# Supplementary Note: Sequential Edits to a Two-Helix Minibinder Against a DUF2958 Domain-Containing Protein

The target was a DUF2958 domain-containing protein from an unclassified *Dyadobacter*; the sequence used may be one domain of it.

Target sequence: MSQMIPQNLIEIMIHNAQEVQNDLGKDHSPVVKLHSKYGRAIWLLSELDPVNNIAFGLCDLGQGKPELSYVSLTDLASIKHARLKVPMVEADPGFDGKYPMSIYLKAAKAAGRVVEDDAVLLKV

The binder was a 66-residue minibinder whose two helices both faced the target.

Starting sequence: METEEERRLRRRNRRVREQIRERLQEAIERFQSNPDDEDLEELEFIIFILGKNYSRIFEFLEKLEQ

No laboratory measurements were used: structures and binding outcomes alike are computational predictions.

The target site mixed several surfaces. Val20, Gln21 and Leu24 formed a largely nonpolar edge. Strand residues Glu47, Ile54, Phe56 and Tyr70 lay near the center, with acidic Glu67 and basic Lys65 close by. Arg40 offered a positive charge on a loop, while Asp75, Leu76 and Ile79 combined an acidic group with a greasy patch. The starting sequence was the first parent sequence, and each trial was compared with the parent current at that point.

## 1. Glu5 to Gln and Asn53 to Asp

On the binder's first helix, Glu5 lay against target Leu24. On the second, Asn53 rested on target Val71. The edits removed a negative charge at position 5 and introduced one at position 53.

The pair was predicted to bind much more weakly, so the parent sequence was kept. The variant had no reliably modelled placement, and its new contacts could not be read. A charge placed beside nonpolar Val71 may have been unfavorable, but the two edits were not separated.

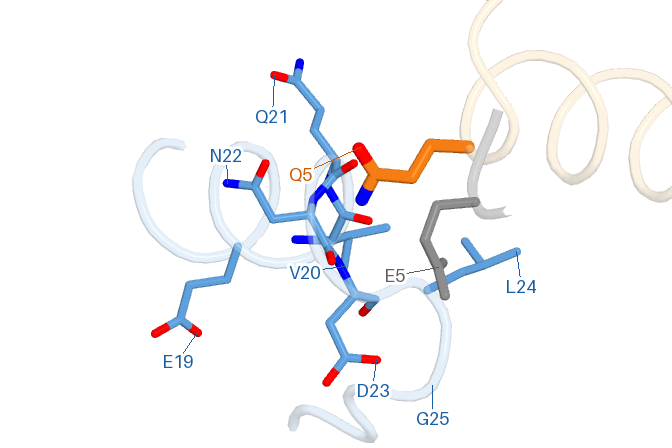
Close-up of binder Glu5 to Gln, with the variant laid onto the earlier design's pose: old side chain gray, new one orange, and target residues including Gln21, Asn22 and Leu24 blue. Only one of the repeated predictions is pictured each time, with dashes for its possible hydrogen bonds; some don't hold up in repeat predictions, and the text doesn't count them.

## 2. Gln19 to Asn and Ile20 to Leu

Gln19, on the first helix, packed against target Glu67 and hydrogen-bonded to the backbone of target Leu68. Its neighbor Ile20 made only marginal contact with target Ser69.

Predicted binding was essentially unchanged, and neither edit was carried forward. Asn19 still met Glu67 but lost the hydrogen bond at Leu68, while Leu20 stayed marginal. Elsewhere, binder Asn53 gained a hydrogen bond to the backbone of target Tyr70, which may have offset the loss.

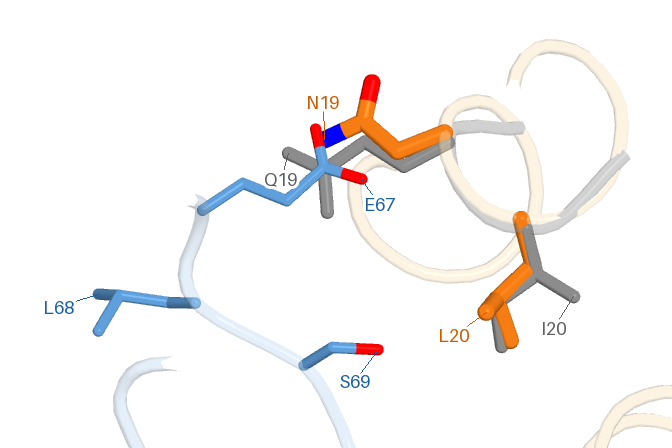
Close-up of binder Gln19 to Asn and Ile20 to Leu, with target Glu67, Leu68 and Ser69.

## 3. Asn13 to Tyr and Val16 to Thr

Both positions faced the center of the site from the first helix. Asn13 packed against and hydrogen-bonded to target Tyr70; Val16 packed on target Ser69 and Tyr70.

The double variant was predicted to bind more tightly, and both edits entered the new parent sequence. Tyr13 kept the packing on Tyr70 without the hydrogen bond, while Thr16 packed there and hydrogen-bonded to the Tyr70 backbone. Binder Glu42 also gained a salt bridge with target Arg40, although Phe60 and Leu61 lost contacts with Tyr70. An aromatic face at 13 and a small polar group at 16 plausibly suited this surface, but their shares of the gain are unknown.

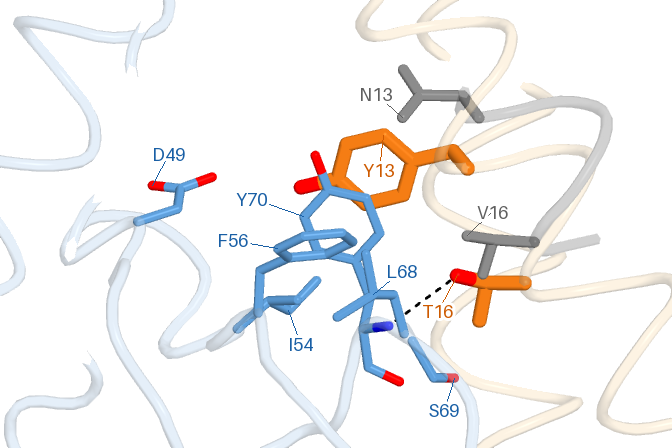
Close-up of binder Asn13 to Tyr and Val16 to Thr, with target residues including Ile54, Ser69 and Tyr70.

## 4. Arg8 to Ile and Ile49 to Met

In the new parent sequence, Arg8 on the first helix packed on target Leu24. Ile49 on the second helix sat against target Asp75, Leu76 and Ile79.

This pair was predicted to bind much more weakly and was dropped. No dependable pose emerged for either new side chain. Methionine is nonpolar like isoleucine, so polarity alone does not account for the result at 49, and the contacts do not show which edit was responsible.

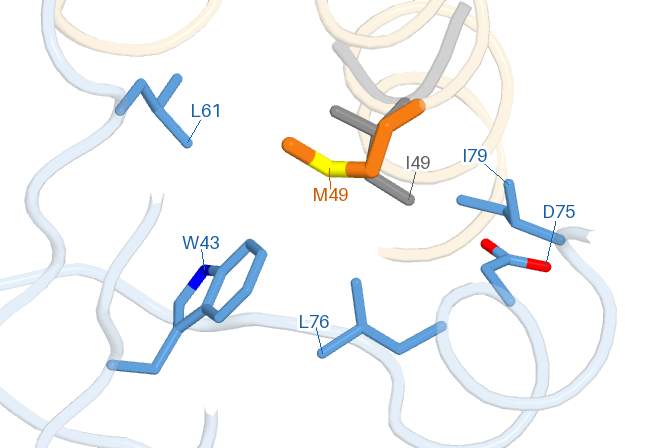
Close-up of binder Ile49 to Met, with target residues including Asp75, Leu76 and Ile79.

## 5. Arg12 to Val and Phe48 to Asp

Arg12, midway along the first helix, formed a salt bridge with target Glu47, packed on target Phe56 and Tyr70, and hydrogen-bonded to Tyr70. Phe48, on the second helix, packed on target Ile79.

The model expected much weaker binding, leaving the parent sequence as it was. Val12 touched only Tyr70, and Asp48 had little contact with Ile79. Losing a positive charge opposite Glu47 and placing a negative one near a greasy residue are both plausible costs, though they were tested together.

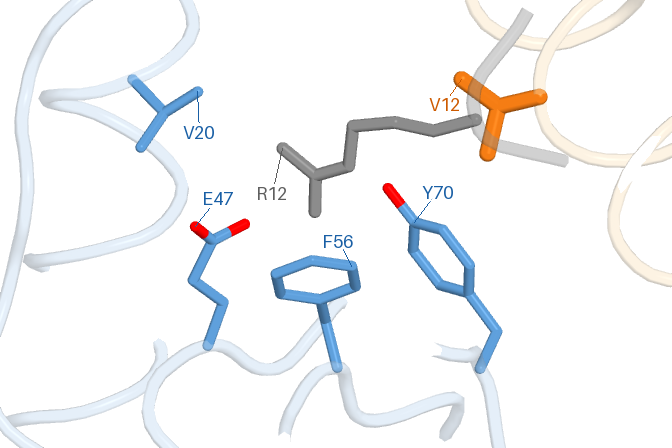
Close-up of binder Arg12 to Val, with target Val20, Glu47, Phe56 and Tyr70.

## 6. Glu5 to Ser

Here position 5 was edited alone. In the parent sequence, Glu5 packed on target Asn22, near the start of the first helix.

The variant was predicted to bind about as tightly as the parent sequence, which was retained. Ser5 exchanged that packing for a hydrogen bond to the backbone of target Gln21. One modest contact seems to have replaced another, suggesting that the negative charge at this position was not essential.

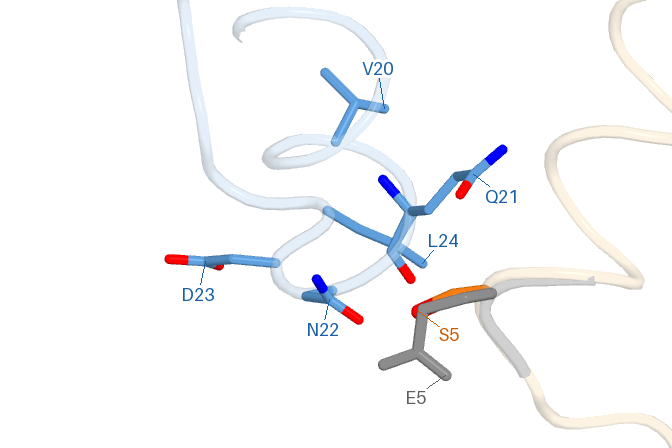
Close-up of binder Glu5 to Ser, with target residues including Gln21, Asn22 and Leu24.

## 7. Asp39 to Thr and Arg56 to Glu

Asp39, in the loop between the helices, only grazed target Arg40. Arg56, on the second helix, packed on target Ser72 and formed a salt bridge with target Asp75.

Predicted binding weakened greatly, and neither edit was adopted. The interface could not be modelled reliably. Glu56 would have brought a negative charge toward Asp75, a likely source of repulsion, but the change at 39 prevents firm assignment.

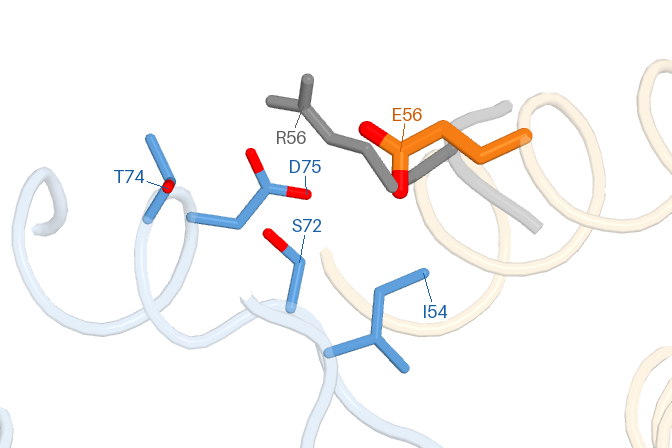
Close-up of binder Arg56 to Glu, with target Ile54, Ser72, Thr74 and Asp75.

## 8. Arg12 to Met and Tyr13 to Arg

These neighboring edits moved the positive charge one position along the first helix. Arg12 held target Glu47 and Tyr70 and packed on Phe56; Tyr13 packed on Tyr70.

The result was a much weaker predicted interaction, and the parent sequence stood. Arg13 took up a salt bridge with Glu47, a hydrogen bond to Tyr70 and further contacts at target Val20, Leu24 and Phe56, while Met12 packed on target Leu68. Arg8 lost its packing on Leu24, and Glu42 lost its salt bridge with Arg40. Restoring the Glu47 pairing from position 13 was evidently not enough, perhaps because charge balance elsewhere suffered.

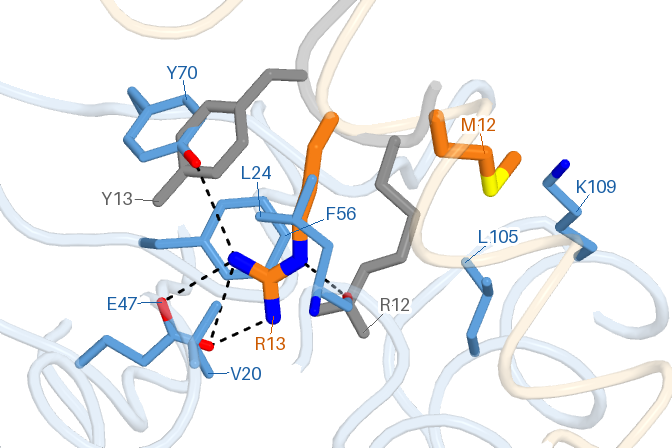
Close-up of binder Arg12 to Met and Tyr13 to Arg, with the old binder laid onto the new pose and target residues including Val20, Glu47, Phe56 and Tyr70.

## 9. Glu4 to Gln and Glu42 to Lys

Glu4, near the start of the first helix, had no stable target contact. Glu42, early in the second, packed on target Gly39 and Arg40, formed a salt bridge with Arg40 and hydrogen-bonded to its backbone.

The pair was predicted to bind far more weakly and was not retained. Its placement was too uncertain to describe new contacts. Lys42 would have set a positive charge against Arg40, so repulsion is a reasonable inference, although Glu4 changed too.

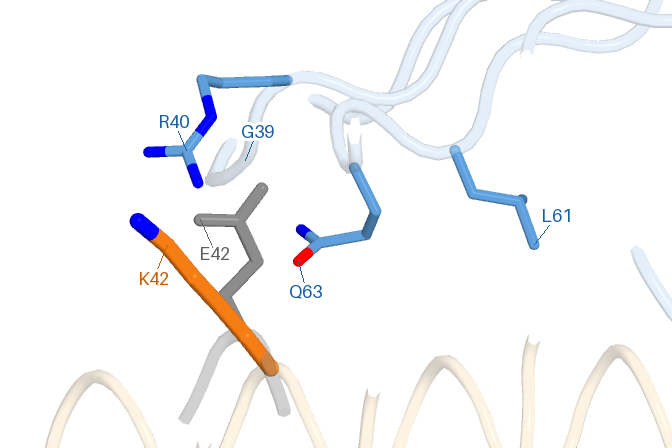
Close-up of binder Glu42 to Lys, with the variant laid onto the earlier design's pose and target Gly39, Arg40, Leu61 and Gln63.

## 10. Ile49 to Ala

This edit shortened Ile49 alone. The parent side chain packed on target Asp75, Leu76 and Ile79.

Ala49 was predicted to bind much more weakly, and the parent sequence kept isoleucine. Only a faint contact with Ile79 remained. With no second edit involved, the likely reason is the loss of nonpolar bulk.

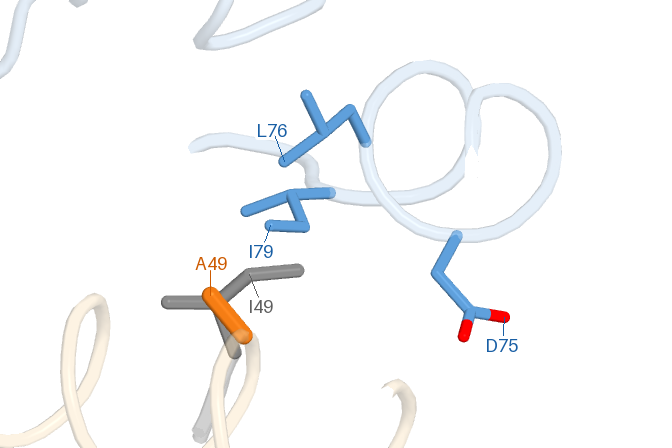
Close-up of binder Ile49 to Ala, with target Asp75, Leu76 and Ile79.

## 11. Glu26 to Arg and Glu41 to Ala

Two acidic residues were replaced. Glu26, on the first helix, formed a salt bridge with target Lys65; Glu41, on the second, formed one with target Arg83.

Much weaker binding was predicted, so both glutamates stayed. The variant gave no trustworthy set of contacts. Each edit removed a negative charge facing a basic residue, and Arg26 added a like charge near Lys65. Either could have contributed.

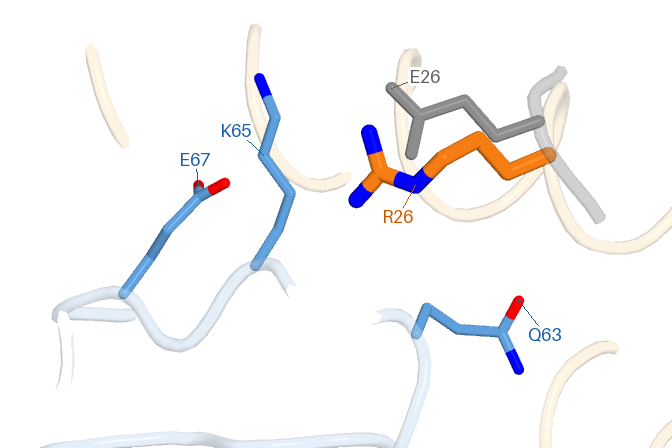
Close-up of binder Glu26 to Arg, with target Gln63, Lys65 and Glu67.

## 12. Arg12 to Tyr and Asn53 to Leu

Arg12 again made its salt bridge with target Glu47 and its contacts with Phe56 and Tyr70. Asn53 hydrogen-bonded to the backbone of target Tyr70 and Ser72 and packed on Val71.

The double variant was predicted to bind much more weakly; the parent sequence was unchanged. The model left the new side chains without a dependable position. Tyrosine can pack but cannot supply arginine's positive charge, and leucine cannot make asparagine's side-chain hydrogen bonds. The two losses were not isolated.

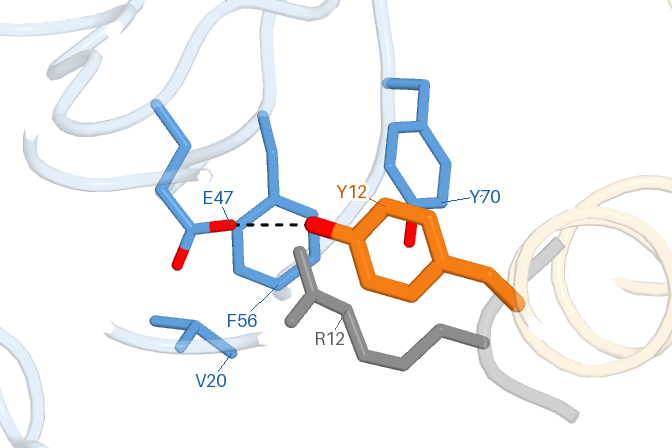
Close-up of binder Arg12 to Tyr, with target Val20, Glu47, Phe56 and Tyr70.

## 13. Gln19 to Ile

Gln19 was edited alone, replacing a polar side chain that packed on target Glu67 and hydrogen-bonded to the backbone of target Leu68.

Predicted binding stayed about the same, and glutamine remained in the parent sequence. Ile19 kept the Glu67 contact but not the hydrogen bond. Nearby, Arg23 gave up its salt bridge with Glu67 and hydrogen-bonded to the backbone of target Lys65, which Glu26 now also packed against. These exchanges may have roughly balanced.

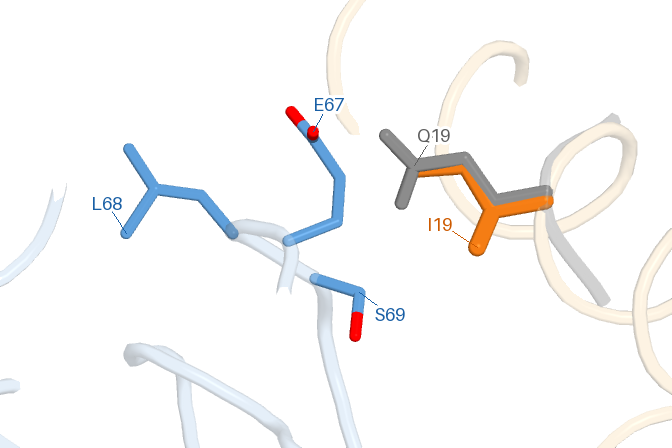
Close-up of binder Gln19 to Ile, with target Glu67, Leu68 and Ser69.

## 14. Glu4 to Met and Glu42 to Tyr

Glu4 still lacked a steady target contact, whereas Glu42 paired with target Arg40 and packed on Gly39.

This combination was predicted to bind much more weakly and was set aside. Met4 found no steady contact either. Tyr42 packed on Gly39, Arg40 and Leu61 and hydrogen-bonded to the backbone of Arg40, Ala41 and Leu61. More contacts did not mean better predicted binding; loss of the negative charge opposite Arg40 is a plausible reason.

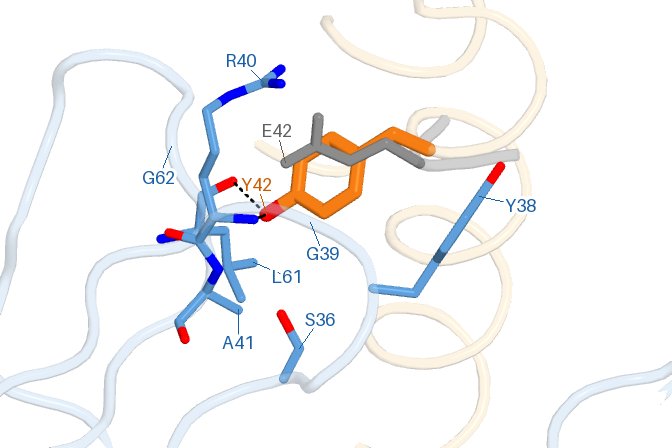
Close-up of binder Glu42 to Tyr, with target residues including Gly39, Arg40, Ala41 and Leu61.

## 15. Arg12 to Gly

Position 12 was now edited alone, removing the whole side chain that linked target Glu47, Phe56 and Tyr70.

Predicted binding was much weaker, and Arg12 was kept. No confident arrangement was available for the variant. Glycine offers neither charge nor packing, and it can also loosen a helix, so the loss may not have been purely one of contacts.

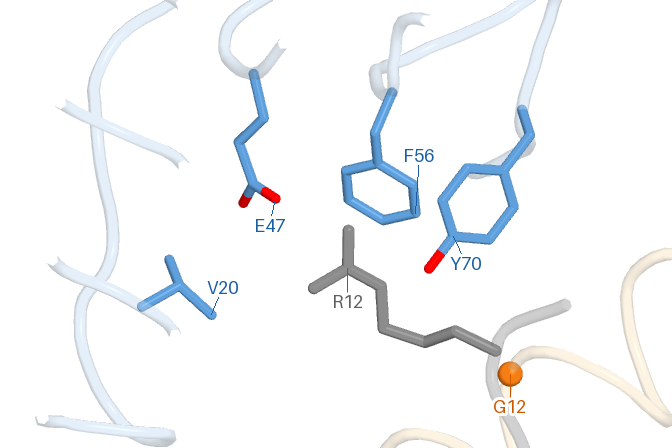
Close-up of binder Arg12 to Gly, with target Val20, Glu47, Phe56 and Tyr70.

## 16. Leu9 to Arg and Leu50 to Asn

Leu9, on the first helix, packed on target Gln21. Leu50, on the second, packed on target Leu61. Both edits replaced nonpolar side chains with polar ones.

The variant was predicted to bind more weakly, and the parent sequence was preserved. The binder adopted a different pose: Arg9 contacted target Ser102 and Ile103, while Asn50 had no lasting contact. Loss of nonpolar packing may have favored the shift, but the separate effects are unknown.

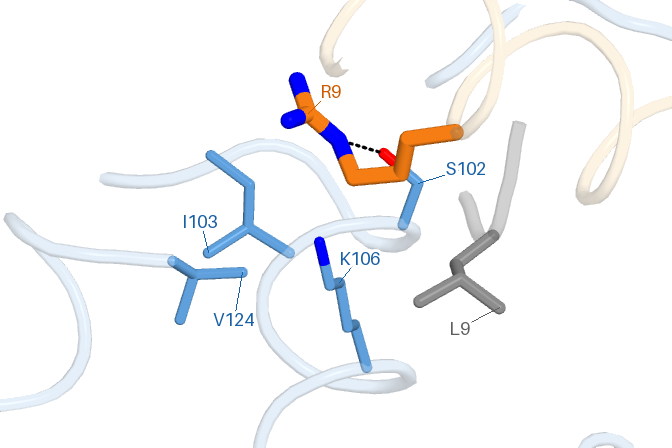
Close-up of binder Leu9 to Arg, with the old binder laid onto the new pose and target Ser102, Ile103, Lys106 and Val124.

## 17. Glu5 to Tyr

Position 5 was edited alone once more, exchanging a glutamate that packed on target Asn22 for a large aromatic residue.

Tyr5 was predicted to bind more tightly and was carried forward. It packed on target Val20, Gln21 and Leu24, and binder Tyr13 gained contact with target Ile54. The broad aromatic side chain probably covered this largely nonpolar edge better than glutamate did.

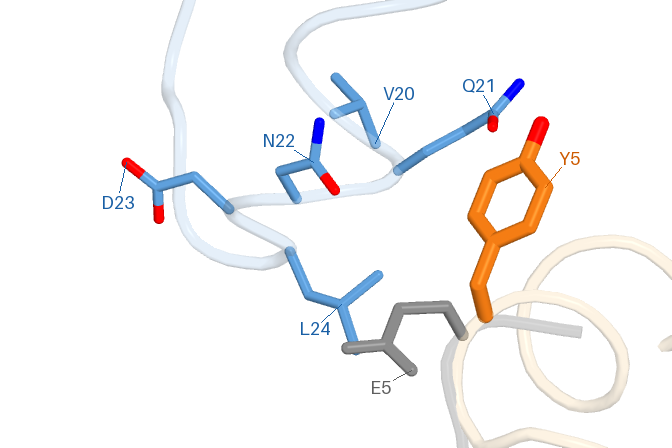
Close-up of binder Glu5 to Tyr, with target residues including Val20, Gln21 and Leu24.

## Final Sequence and Lessons

The best sequence combined Tyr5, Tyr13 and Thr16. It was predicted to bind much more tightly than the starting sequence, with a confidently modelled interface.

Final sequence: METEYERRLRRRYRRTREQIRERLQEAIERFQSNPDDEDLEELEFIIFILGKNYSRIFEFLEKLEQ

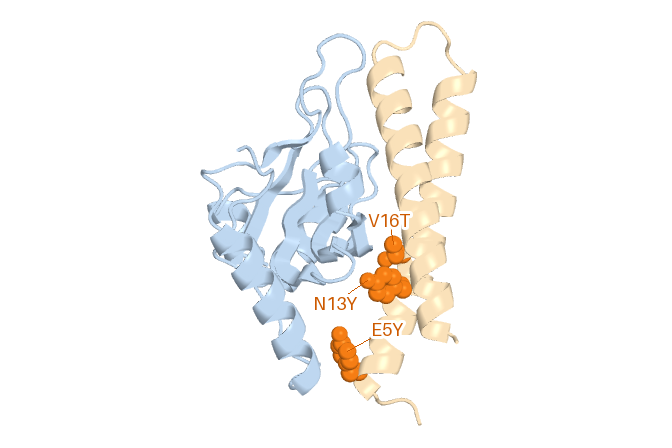
The whole final complex, with the target pale blue, the binder pale orange and the side chains that differ from the start shown as orange spheres.

The predictions favored a binder that matched the target's charges and filled its nonpolar surfaces. Arg12 was the clearest charged anchor, facing target Glu47 and Tyr70: every replacement was much weaker, including glycine alone. Ile49 needed nonpolar bulk against Leu76 and Ile79, as alanine alone showed; methionine also failed, but alongside another edit.

At position 5, an aromatic side chain was favored over glutamate, while serine was merely tolerated. Tyr13 and Thr16 suited the Tyr70 region as a pair. Position 19 was permissive, accepting isoleucine alone and asparagine in a pair.

Other lessons are more tentative because edits came together. The results were consistent with keeping acidic Glu42 opposite Arg40, acidic Glu26 near Lys65 and basic Arg56 opposite Asp75. They also argued for caution in replacing Phe48, Leu50 or Asn53. Above all, the predictions advised against like charges facing each other, lost bulk at position 49, and judging a variant by its number of contacts alone.